Q: How does a binder grip a surface where greasy valine and phenylalanine side chains lie among charged arginines and glutamates? That is the problem posed by this site on an M23 family peptidase from Microbacteriaceae.

Target sequence: MHRPSPLRQITTRRARILRVLFITVLIGSTNLMTAPHVSGEPGGWRWPVEASPQVTRPFALDTPYGPGHRGIDIAAEPGSEVVAPAAGVVRFSGFVVDRPVLSIQHADGALTSYEPVVSDLHPGAPVLAGQRIGTLSPDHRHTPEGALHVGLRQEGAYLDPAPYFDALRPRAAVLLPLYR

Starting nanobody: QVQLQESGGGLVQAGGSLRLSCAASERLFDLDAIGWFRQGPGKEREFAAAIDLYSGSTYYADSVKGRFTISRDNDKNTVYLQMNSLKPDDTAVYYCAAALIGRSDLIRDEKAYNYWGQGTQVTVSS

Backbone model:
């Protein structure tokens, strides 16, 4: 029993992402072992774009099918680099009808999706937290002003991704070393 | 990669019934949609039925509504198409298709589906 999918999903989601994938990848490269990590605190997703963290359209499911919003929209300039919020393996990379989509499967079984993102990564490729996964497409905009859509799916359900991002958590300030 | 295998096709007299099966190589929980498309002799491939695997909502082409029923068995990773009151115009190769990242407003559009089975022939004789 264990490993991929516990019966009660709420108990394991946050902790597993950070440990399994970093250990596996770091065995393959000595240079990565010197890089500082954000600490292993829960909800340690990195903000996926260079812009100041801003959600322009929040998650809003209020019916089972959907006039709501099945993810969040993040302010981002078209053409900007997109990075993985957490480690995982690329599940999908390509067009869905008229927009390029990248999807990542994470160690706890969560699936994230990013659109409109053009990527050279192929299904099966491992990615690290903070690794570049593609470019926000200027030609296939999610909104007229440009935004990155982030979806999160776990055990068949869409969930709000916002609480997973460190940058959106209302935590007391943590002073990190800036000149080490 | 998702692999899909159709079965259950064959020859049936008008008014008869068939049940097609689409077995997926992954859990249905990991897919957003399964659709059935069909291509009759000399015709373009057209939408027949689909299920949004997240919401459970089902969708049908007008030509099959009331006669075809799509359903799922999560334990067997299989989606079924029950086809009743079959007509000669239902003669076609029936394809099962899967979308990993679905858009429910586009569930009828074959371009929303990234993985396809090889098809199974259904022939309805007069």
């Amino acid at each position: 029993m264990h490993r991929p999918s516990p019966l009660r999903q709420i108990t394991t989601r946050r902790a597993r992402i950070l440990r399994v994938l970093f250990i596996t990848v770091l065995i393959g490269s000595t240079n990565l072992m010197t890089a500082p990590h954000v600490s292993g605190e829960p909800g340690g997703w990195r903000w996926p774009v260079e812009a100041s963290p801003q959600v322009t359209r929040p998650f809003a499911l209020d019916t089972p099918y959907g006039p709501g919003h099945r993810g969040i929209d993040i302010a981002a300039e078209p053409g900007s680099e997109v990075v993985a919020p957490a480690a995982g393996v690329v599940r999908f990379s390509g067009f869905v009808v008229d927009r390029p989509v990248l999807s990542i499967q994470h160690a706890d079984g969560a699936l994230t999706s990013y659109e409109p993102v053009v990527s050279d990564l192929h299904p099966g490729a491992p990615v690290l937290a903070g690794q570049r996964i593609g470019t926000l497409s200027p030609d296939h905009r999610h909104t007229p002003e440009g935004a990155l859509h982030v979806g999160l799916r776990q055990e068949g359900a869409y969930l709000d991704p916002a609480p997973y991002f460190d940058a959106l958590r209302p935590r007391a300030a943590v002073l990190l070393p800036l000149y080490r | 990669q998702v692999q899909l295998q159709e079965s259950g096709g064959g020859l049936v007299q008008a008014g008869g019934s068939l049940r097609l099966s689409c077995a997926a190589s992954e859990r249905l929980f990991d897919l957003d949609a399964i659709g059935w498309f069909r291509q009759g002799p000399g015709k373009e491939r057209e939408f027949a039925a689909a299920i949004d695997l997240y919401s459970g909502s089902t969708y049908y082409a007008d030509s099959v509504k009331g006669r075809f029923t799509i359903s799922r068995d999560n334990d067997k990773n299989t989606v079924y198409l029950q086809m009743n009151s079959l007509k000669p115009d239902d003669t076609a190769v029936y394809y099962c298709a899967a979308a990993l990242i679905g858009r429910s407003d586009l569930i009828r559009d074959e371009k929303a589906y990234n993985y396809w089975g090889q098809g199974t022939q259904v022939t309805v004789s007069s």

A: It has to cover the nonpolar groups while leaving the charges a partner or access to water. All structures and outcomes here are computed predictions, not assay measurements. Numbering runs sequentially along each chain, with no antibody scheme. Each swap is made in the binder and judged against the parent sequence, the best design so far.

Q: In the binder's CDR3 loop, Tyr115 grazes target Phe92. Where does Tyr115Trp stand relative to the parent sequence?

A: Behind it in predicted binding. No reliable pose emerges. The larger ring may fit poorly, though so faint a contact explains little.

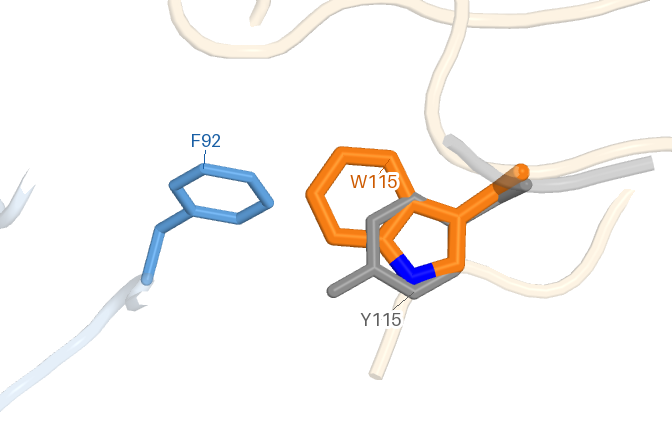
Tyr115Trp near target Phe92, with the old side chain gray, the new one orange and target residues blue. Only one of the repeated predictions is pictured each time, with dashes for its possible hydrogen bonds; the text goes by what most predictions agree on, which may be fewer bonds.

Q: Ile101 in CDR3 rests against target Val101. Does Ile101His make the binder bind better?

A: Yes, predicted binding rises greatly, and this becomes the parent sequence. His101 packs against target Phe92, Val101 and Ser103 and hydrogen-bonds to that serine, although binder Asp30 loses a backbone hydrogen bond to target Arg91. A flat ring with polar nitrogens seems to suit strands that mix greasy side chains with a hydroxyl.

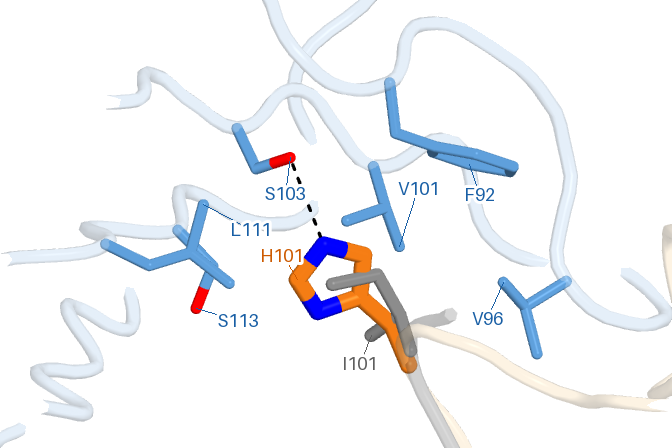
Ile101His with target Phe92, Val101 and Ser103.

Q: Does Tyr115Ser, replacing the ring that skims target Phe92, leave affinity intact?

A: No, predicted affinity drops sharply, and the pose is uncertain. With both larger and smaller replacements losing, tyrosine may help shape the binder's own loop.

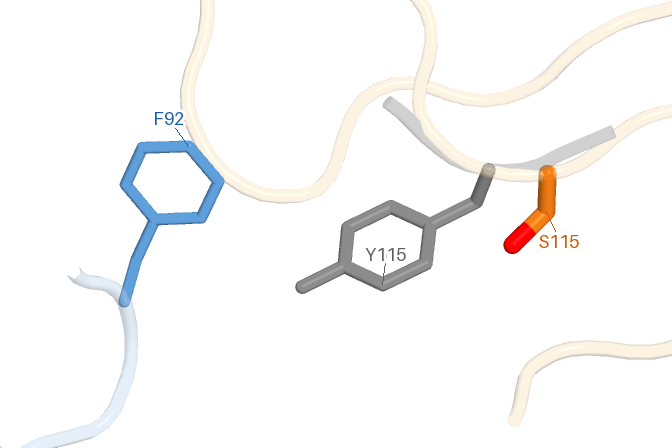
Tyr115Ser near target Phe92.

Q: His101 contacts target Phe92, Val101 and Ser103. Does His101Ala tend to improve or spoil binding?

A: It is predicted to spoil it badly, leaving no dependable pose. A methyl group cannot supply the ring's surface or its hydrogen bond, which probably explains the loss.

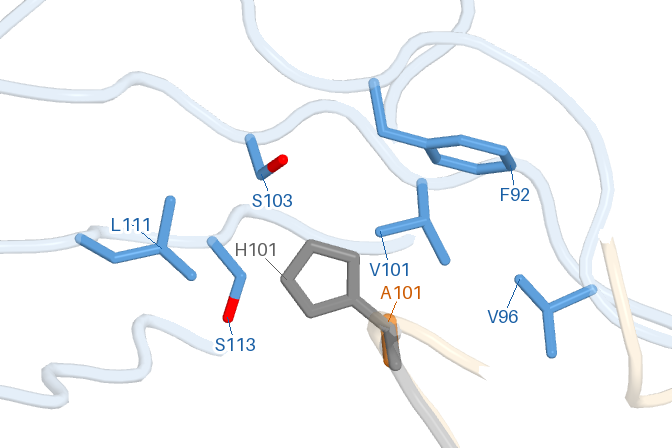
His101Ala with target Phe92, Val101 and Ser103.

Q: In CDR3, Arg103 lies against target Arg99 despite their like charges, and Ala112 brushes target Val96 and Val97. Is Arg103Ser + Ala112Ile harmful or helpful?

A: Very harmful, the predictions suggest. The binder cannot be placed with confidence. Lost reach at 103 or added bulk at 112 could be responsible.

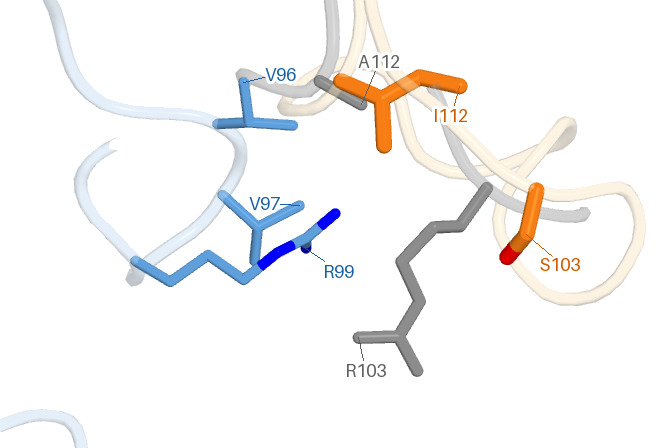
Arg103Ser + Ala112Ile with target Val96, Val97 and Arg99.

Q: Leu106 in CDR3 leans on target Val97. How does Leu106Val compare with the parent sequence?

A: It comes out ahead in predicted binding and is carried forward. Val106 packs against the same residue. The shorter side chain may fit more neatly, but the contacts reveal no clear cause.

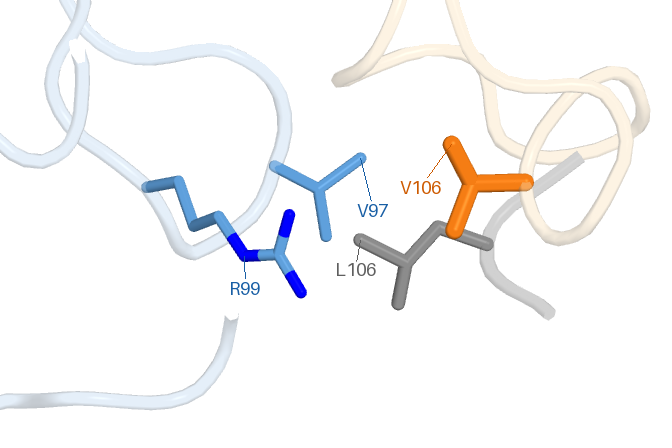
Leu106Val with target Val97 and Arg99.

Q: Tyr54 in CDR2 packs against target Leu61, Arg70 and Tyr158. Arg103 now forms a salt bridge with target Asp98, still near Arg99. Does Tyr54Ser + Arg103Lys improve binding?

A: Yes, predicted binding goes up, and both swaps join the parent sequence. The pose shifts. Ser54 hydrogen-bonds to target Arg70 and touches Tyr158, while Lys103 pairs with target Glu115, remaining near Arg99. Binder Phe29 gains packing against target Glu155 and Gly156, and binder Asp30 recovers its bond to target Arg91. Removing the ring may let the binder settle differently, but neither swap can take sole credit.

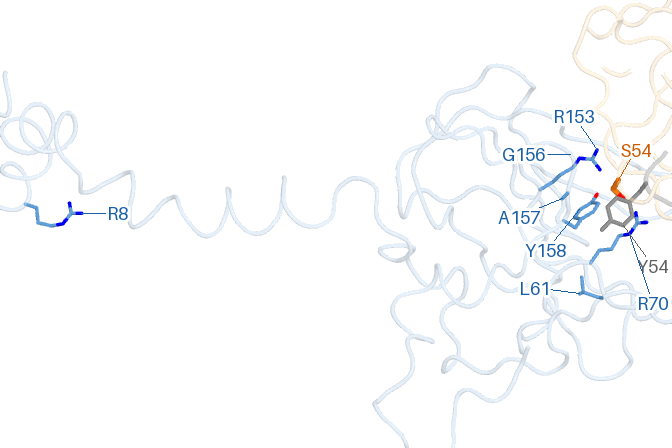
Tyr54Ser with target Leu61, Arg70 and Tyr158.

Q: Asp52 in CDR2 forms a salt bridge with target Arg70. Does affinity survive Asp52Gln?

A: Yes, predicted affinity is about the same, and the parent sequence stays. Gln52 only grazes the arginine. Target Arg153 loses backbone hydrogen bonds from binder Phe29 and Leu31, but gains one from binder Leu100 and packing from binder Asp32. That exchange may offset the missing salt bridge.

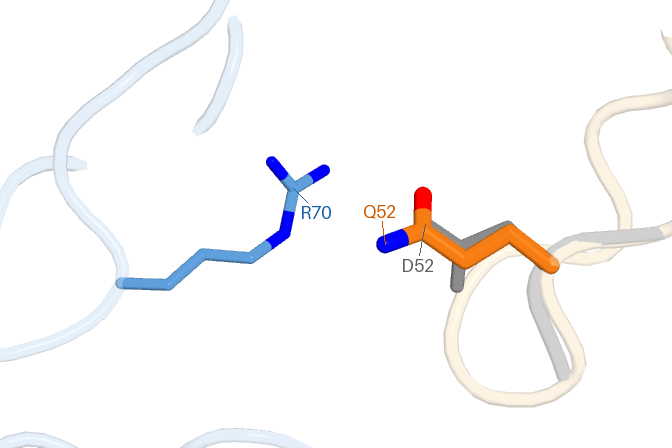
Asp52Gln beside target Arg70.

Q: Asp105 in CDR3 makes only glancing contact with target Arg99. Does Asp105Leu improve or spoil binding?

A: It spoils predicted binding severely, and no trustworthy pose remains. The acid may temper the nearby positive charges or support the loop, which leucine might not do.

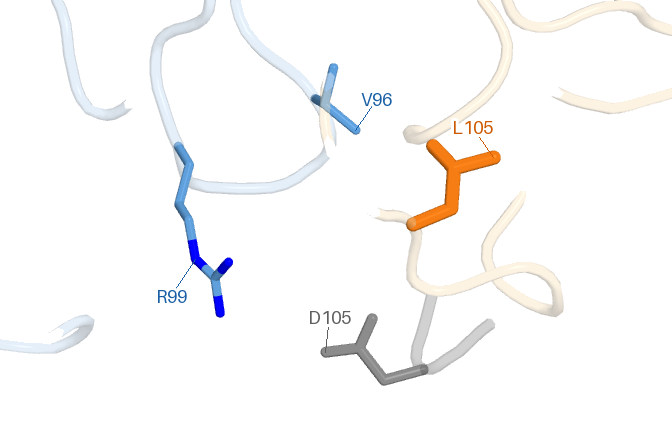
Asp105Leu laid onto the earlier design's pose, with target Val96 and Arg99.

Q: Ser54 bonds to target Arg70 and touches Tyr158, while its CDR2 neighbor Ser55 skims Arg70. Is Ser54Phe + Ser55Asp harmful or helpful?

A: Harmful, according to the predictions. Phe54 packs against target Leu61, Arg70, Ala157 and Tyr158, and Asp55 touches target Tyr65 and pairs with Arg70. However, the serine's hydrogen bond goes, as does the packing of binder Phe29 on target Glu155 and binder Asp32 on target Tyr158. Those losses may outweigh the gains.

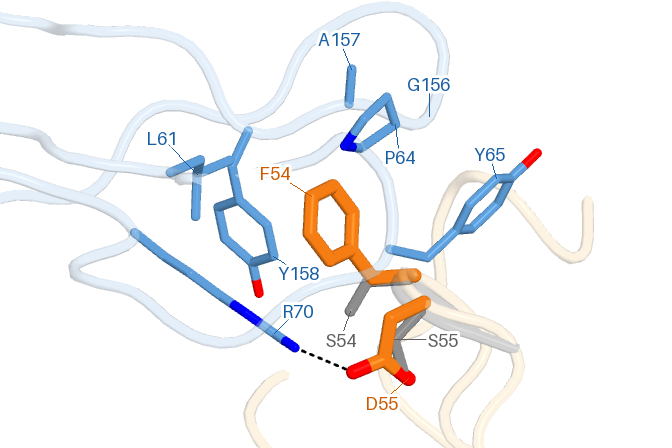
Ser54Phe + Ser55Asp with target Tyr65, Arg70 and Tyr158, the old binder laid onto the new pose.

Q: Where does Ser54Phe stand alone, replacing that same partner of target Arg70 and Tyr158?

A: Behind the parent sequence in predicted binding. The ring touches target Tyr65, Arg70, Ala157 and Tyr158, but the same Phe29 and Asp32 contacts disappear, along with binder Asp30's bond to target Arg91. A ring here seems to unsettle the neighboring CDR1 loop.

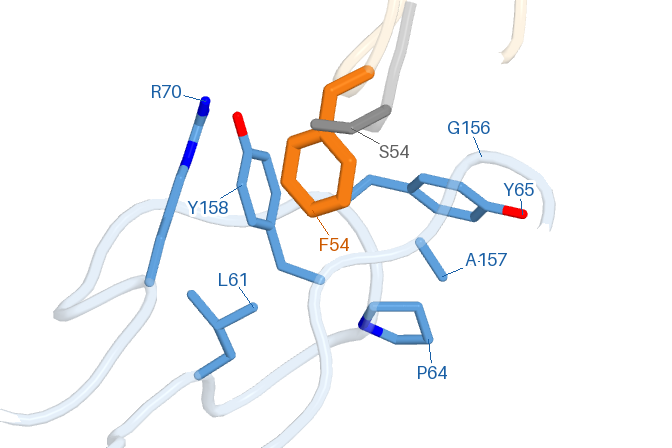
Ser54Phe with target Tyr65, Arg70, Ala157 and Tyr158.

Q: Ser55 lightly touches target Arg70, and His101 lies on target Phe92, Val101 and Ser103. Does Ser55Asp + His101Ala give better binding?

A: No, it is predicted to bind worse. Ala101 still touches target Phe92 and Val101 but loses Ser103. Asp55 pairs with target Arg70 while approaching the like-charged Asp62. Binder Asp105 gains a salt bridge to target Arg99, and binder Asp32 stops packing on target Tyr158. Given the earlier His101Ala result, the missing histidine probably contributes.

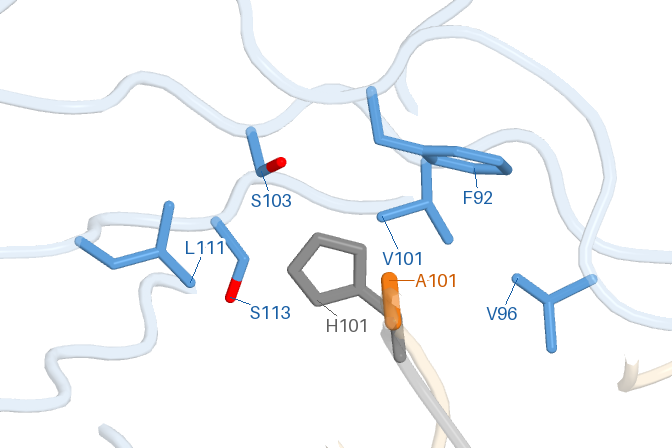
His101Ala with target Phe92, Val101 and Ser103.

Q: Asp109 in CDR3 sits against target Val97. Does Asp109Asn leave affinity intact?

A: Yes, predicted affinity holds roughly level, and the parent sequence is retained. The similarly shaped Asn109 keeps the contact, so the charge appears dispensable.

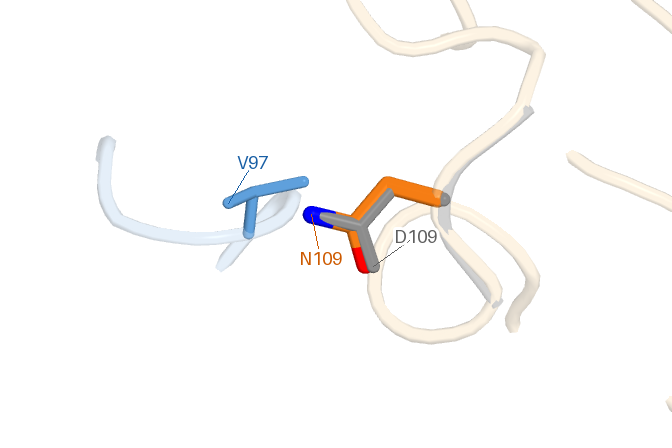
Asp109Asn beside target Val97.

Q: Leu31 in CDR1 makes a backbone hydrogen bond to target Arg153, and Ala112 grazes target Val96 and Val97. Does Leu31Val + Ala112Gly tend to improve or spoil binding?

A: It tends to spoil it in the predictions. Both positions keep those contacts, leaving the loss unexplained. Altered packing or flexibility within the binder is one possibility.

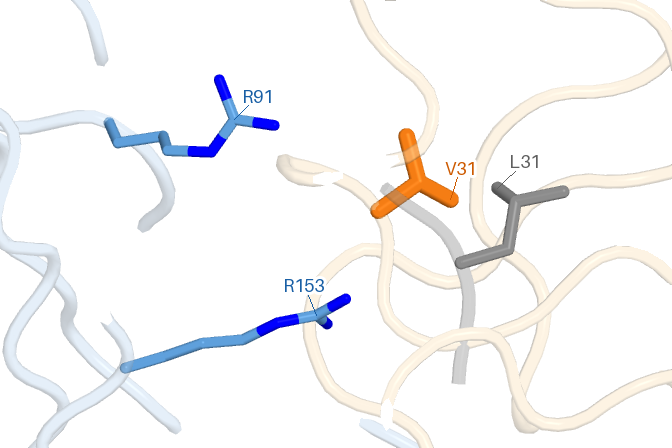
Leu31Val with target Arg91 and Arg153.

Q: Ser54 contacts target Arg70 and Tyr158, and Lys103 pairs with target Glu115 near Arg99. Is Ser54Phe + Lys103Leu harmful or helpful?

A: Strongly harmful to predicted binding, with no credible pose. Ser54Phe alone costs less, so removing the lysine's salt bridge probably adds to the damage.

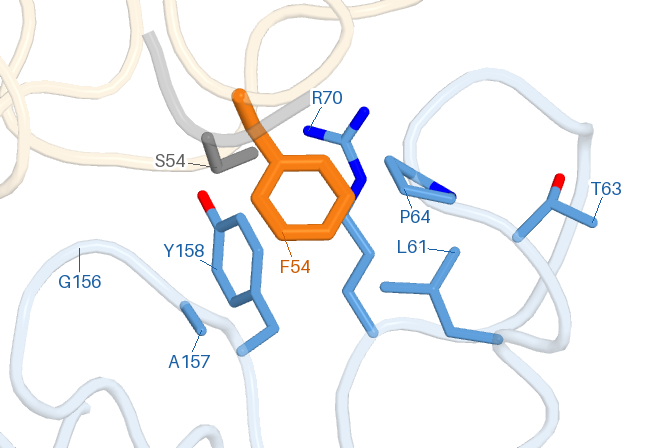
Ser54Phe with target Leu61, Arg70 and Tyr158.

Q: In CDR3, Leu100 packs against target Arg91 and Phe92, and Asp109 against target Val97. Where does Leu100Ala + Asp109Val rank?

A: Far behind the parent sequence in predicted binding, and its pose is unresolved. Alanine would cover less of target Phe92, and branched valine might disturb the loop, but their effects cannot be separated.

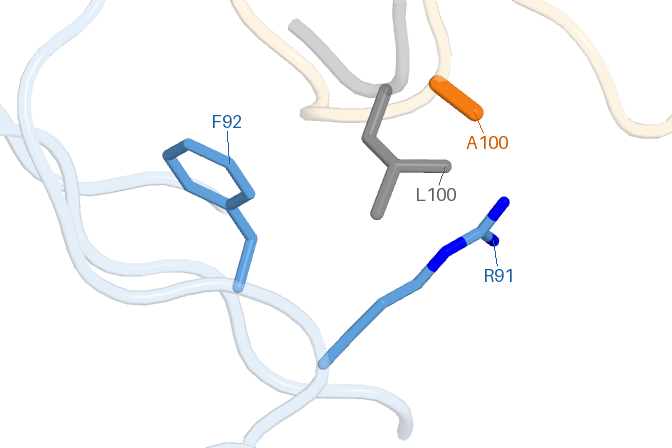
Leu100Ala with target Arg91 and Phe92.

Q: Does Lys103Pro, replacing the residue paired with target Glu115 beside Arg99, make the binder bind better?

A: No, predicted binding weakens. Pro103 makes no consistent target contact, and binder Phe29 loses its backbone bond to target Arg153. The salt bridge seems worth the nearby repulsion, though proline may also distort the loop.

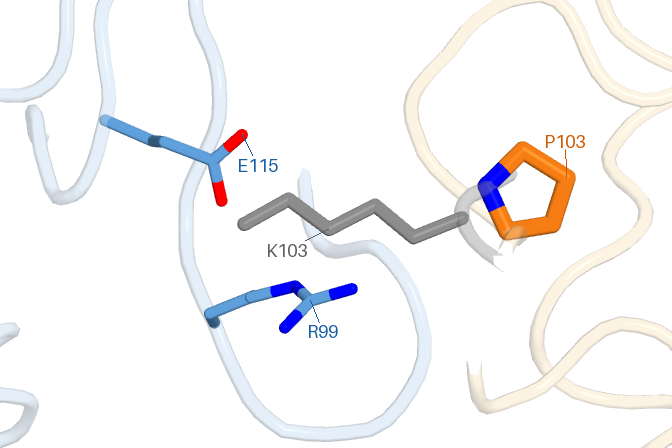
Lys103Pro with target Arg99 and Glu115.

Q: Arg27 in CDR1 forms a salt bridge with target Glu155. Is affinity preserved with Arg27Tyr?

A: No, predicted affinity drops. Tyr27 rests against target Pro4 instead, apparently a poor exchange for the charge pair.

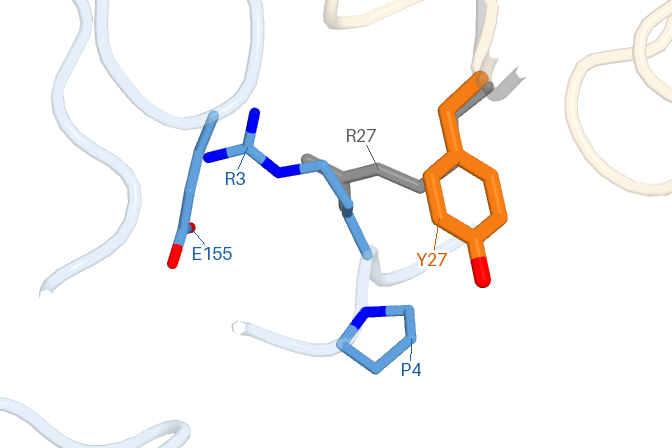
Arg27Tyr with target Arg3, Pro4 and Glu155.

Q: Which design is best overall?

A: The one carrying Tyr54Ser + Ile101His + Arg103Lys + Leu106Val. It is predicted to bind far better than the starting nanobody, with a confidently modelled interface.

Final sequence: QVQLQESGGGLVQAGGSLRLSCAASERLFDLDAIGWFRQGPGKEREFAAAIDLSSGSTYYADSVKGRFTISRDNDKNTVYLQMNSLKPDDTAVYYCAAALHGKSDVIRDEKAYNYWGQGTQVTVSS

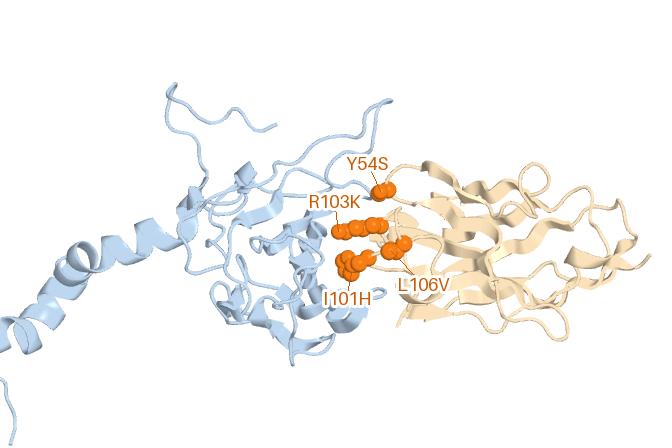
The final complex, with the target pale blue, the binder pale orange and side chains that differ from the start as orange spheres.

Q: What does this target want from a binder?

A: The predictions most clearly favor histidine at binder position 101, covering target Phe92 and Val101 while bonding to Ser103. Around it, they favor a compact valine at 106 against target Val97 and keeping Tyr115 and Asp105. Leu100 also covers target Phe92, though its value is never isolated.

For the charged residues, they favor lysine at 103 facing target Glu115, arginine at 27 facing target Glu155, and a small, polar serine at 54 bonding to target Arg70. The modelled interface also rests on CDR1, where Glu26 and Asp32 pair with target Arg91 and Arg153 amid backbone hydrogen bonds. Binder positions 52 and 109 tolerate neutral amides.

The predictions argue against phenylalanine at 54, alanine at 101, and trading the charges at 27, 103 or 105 for uncharged, greasier side chains. An added contact appears to be worth little if it disturbs the ones around it.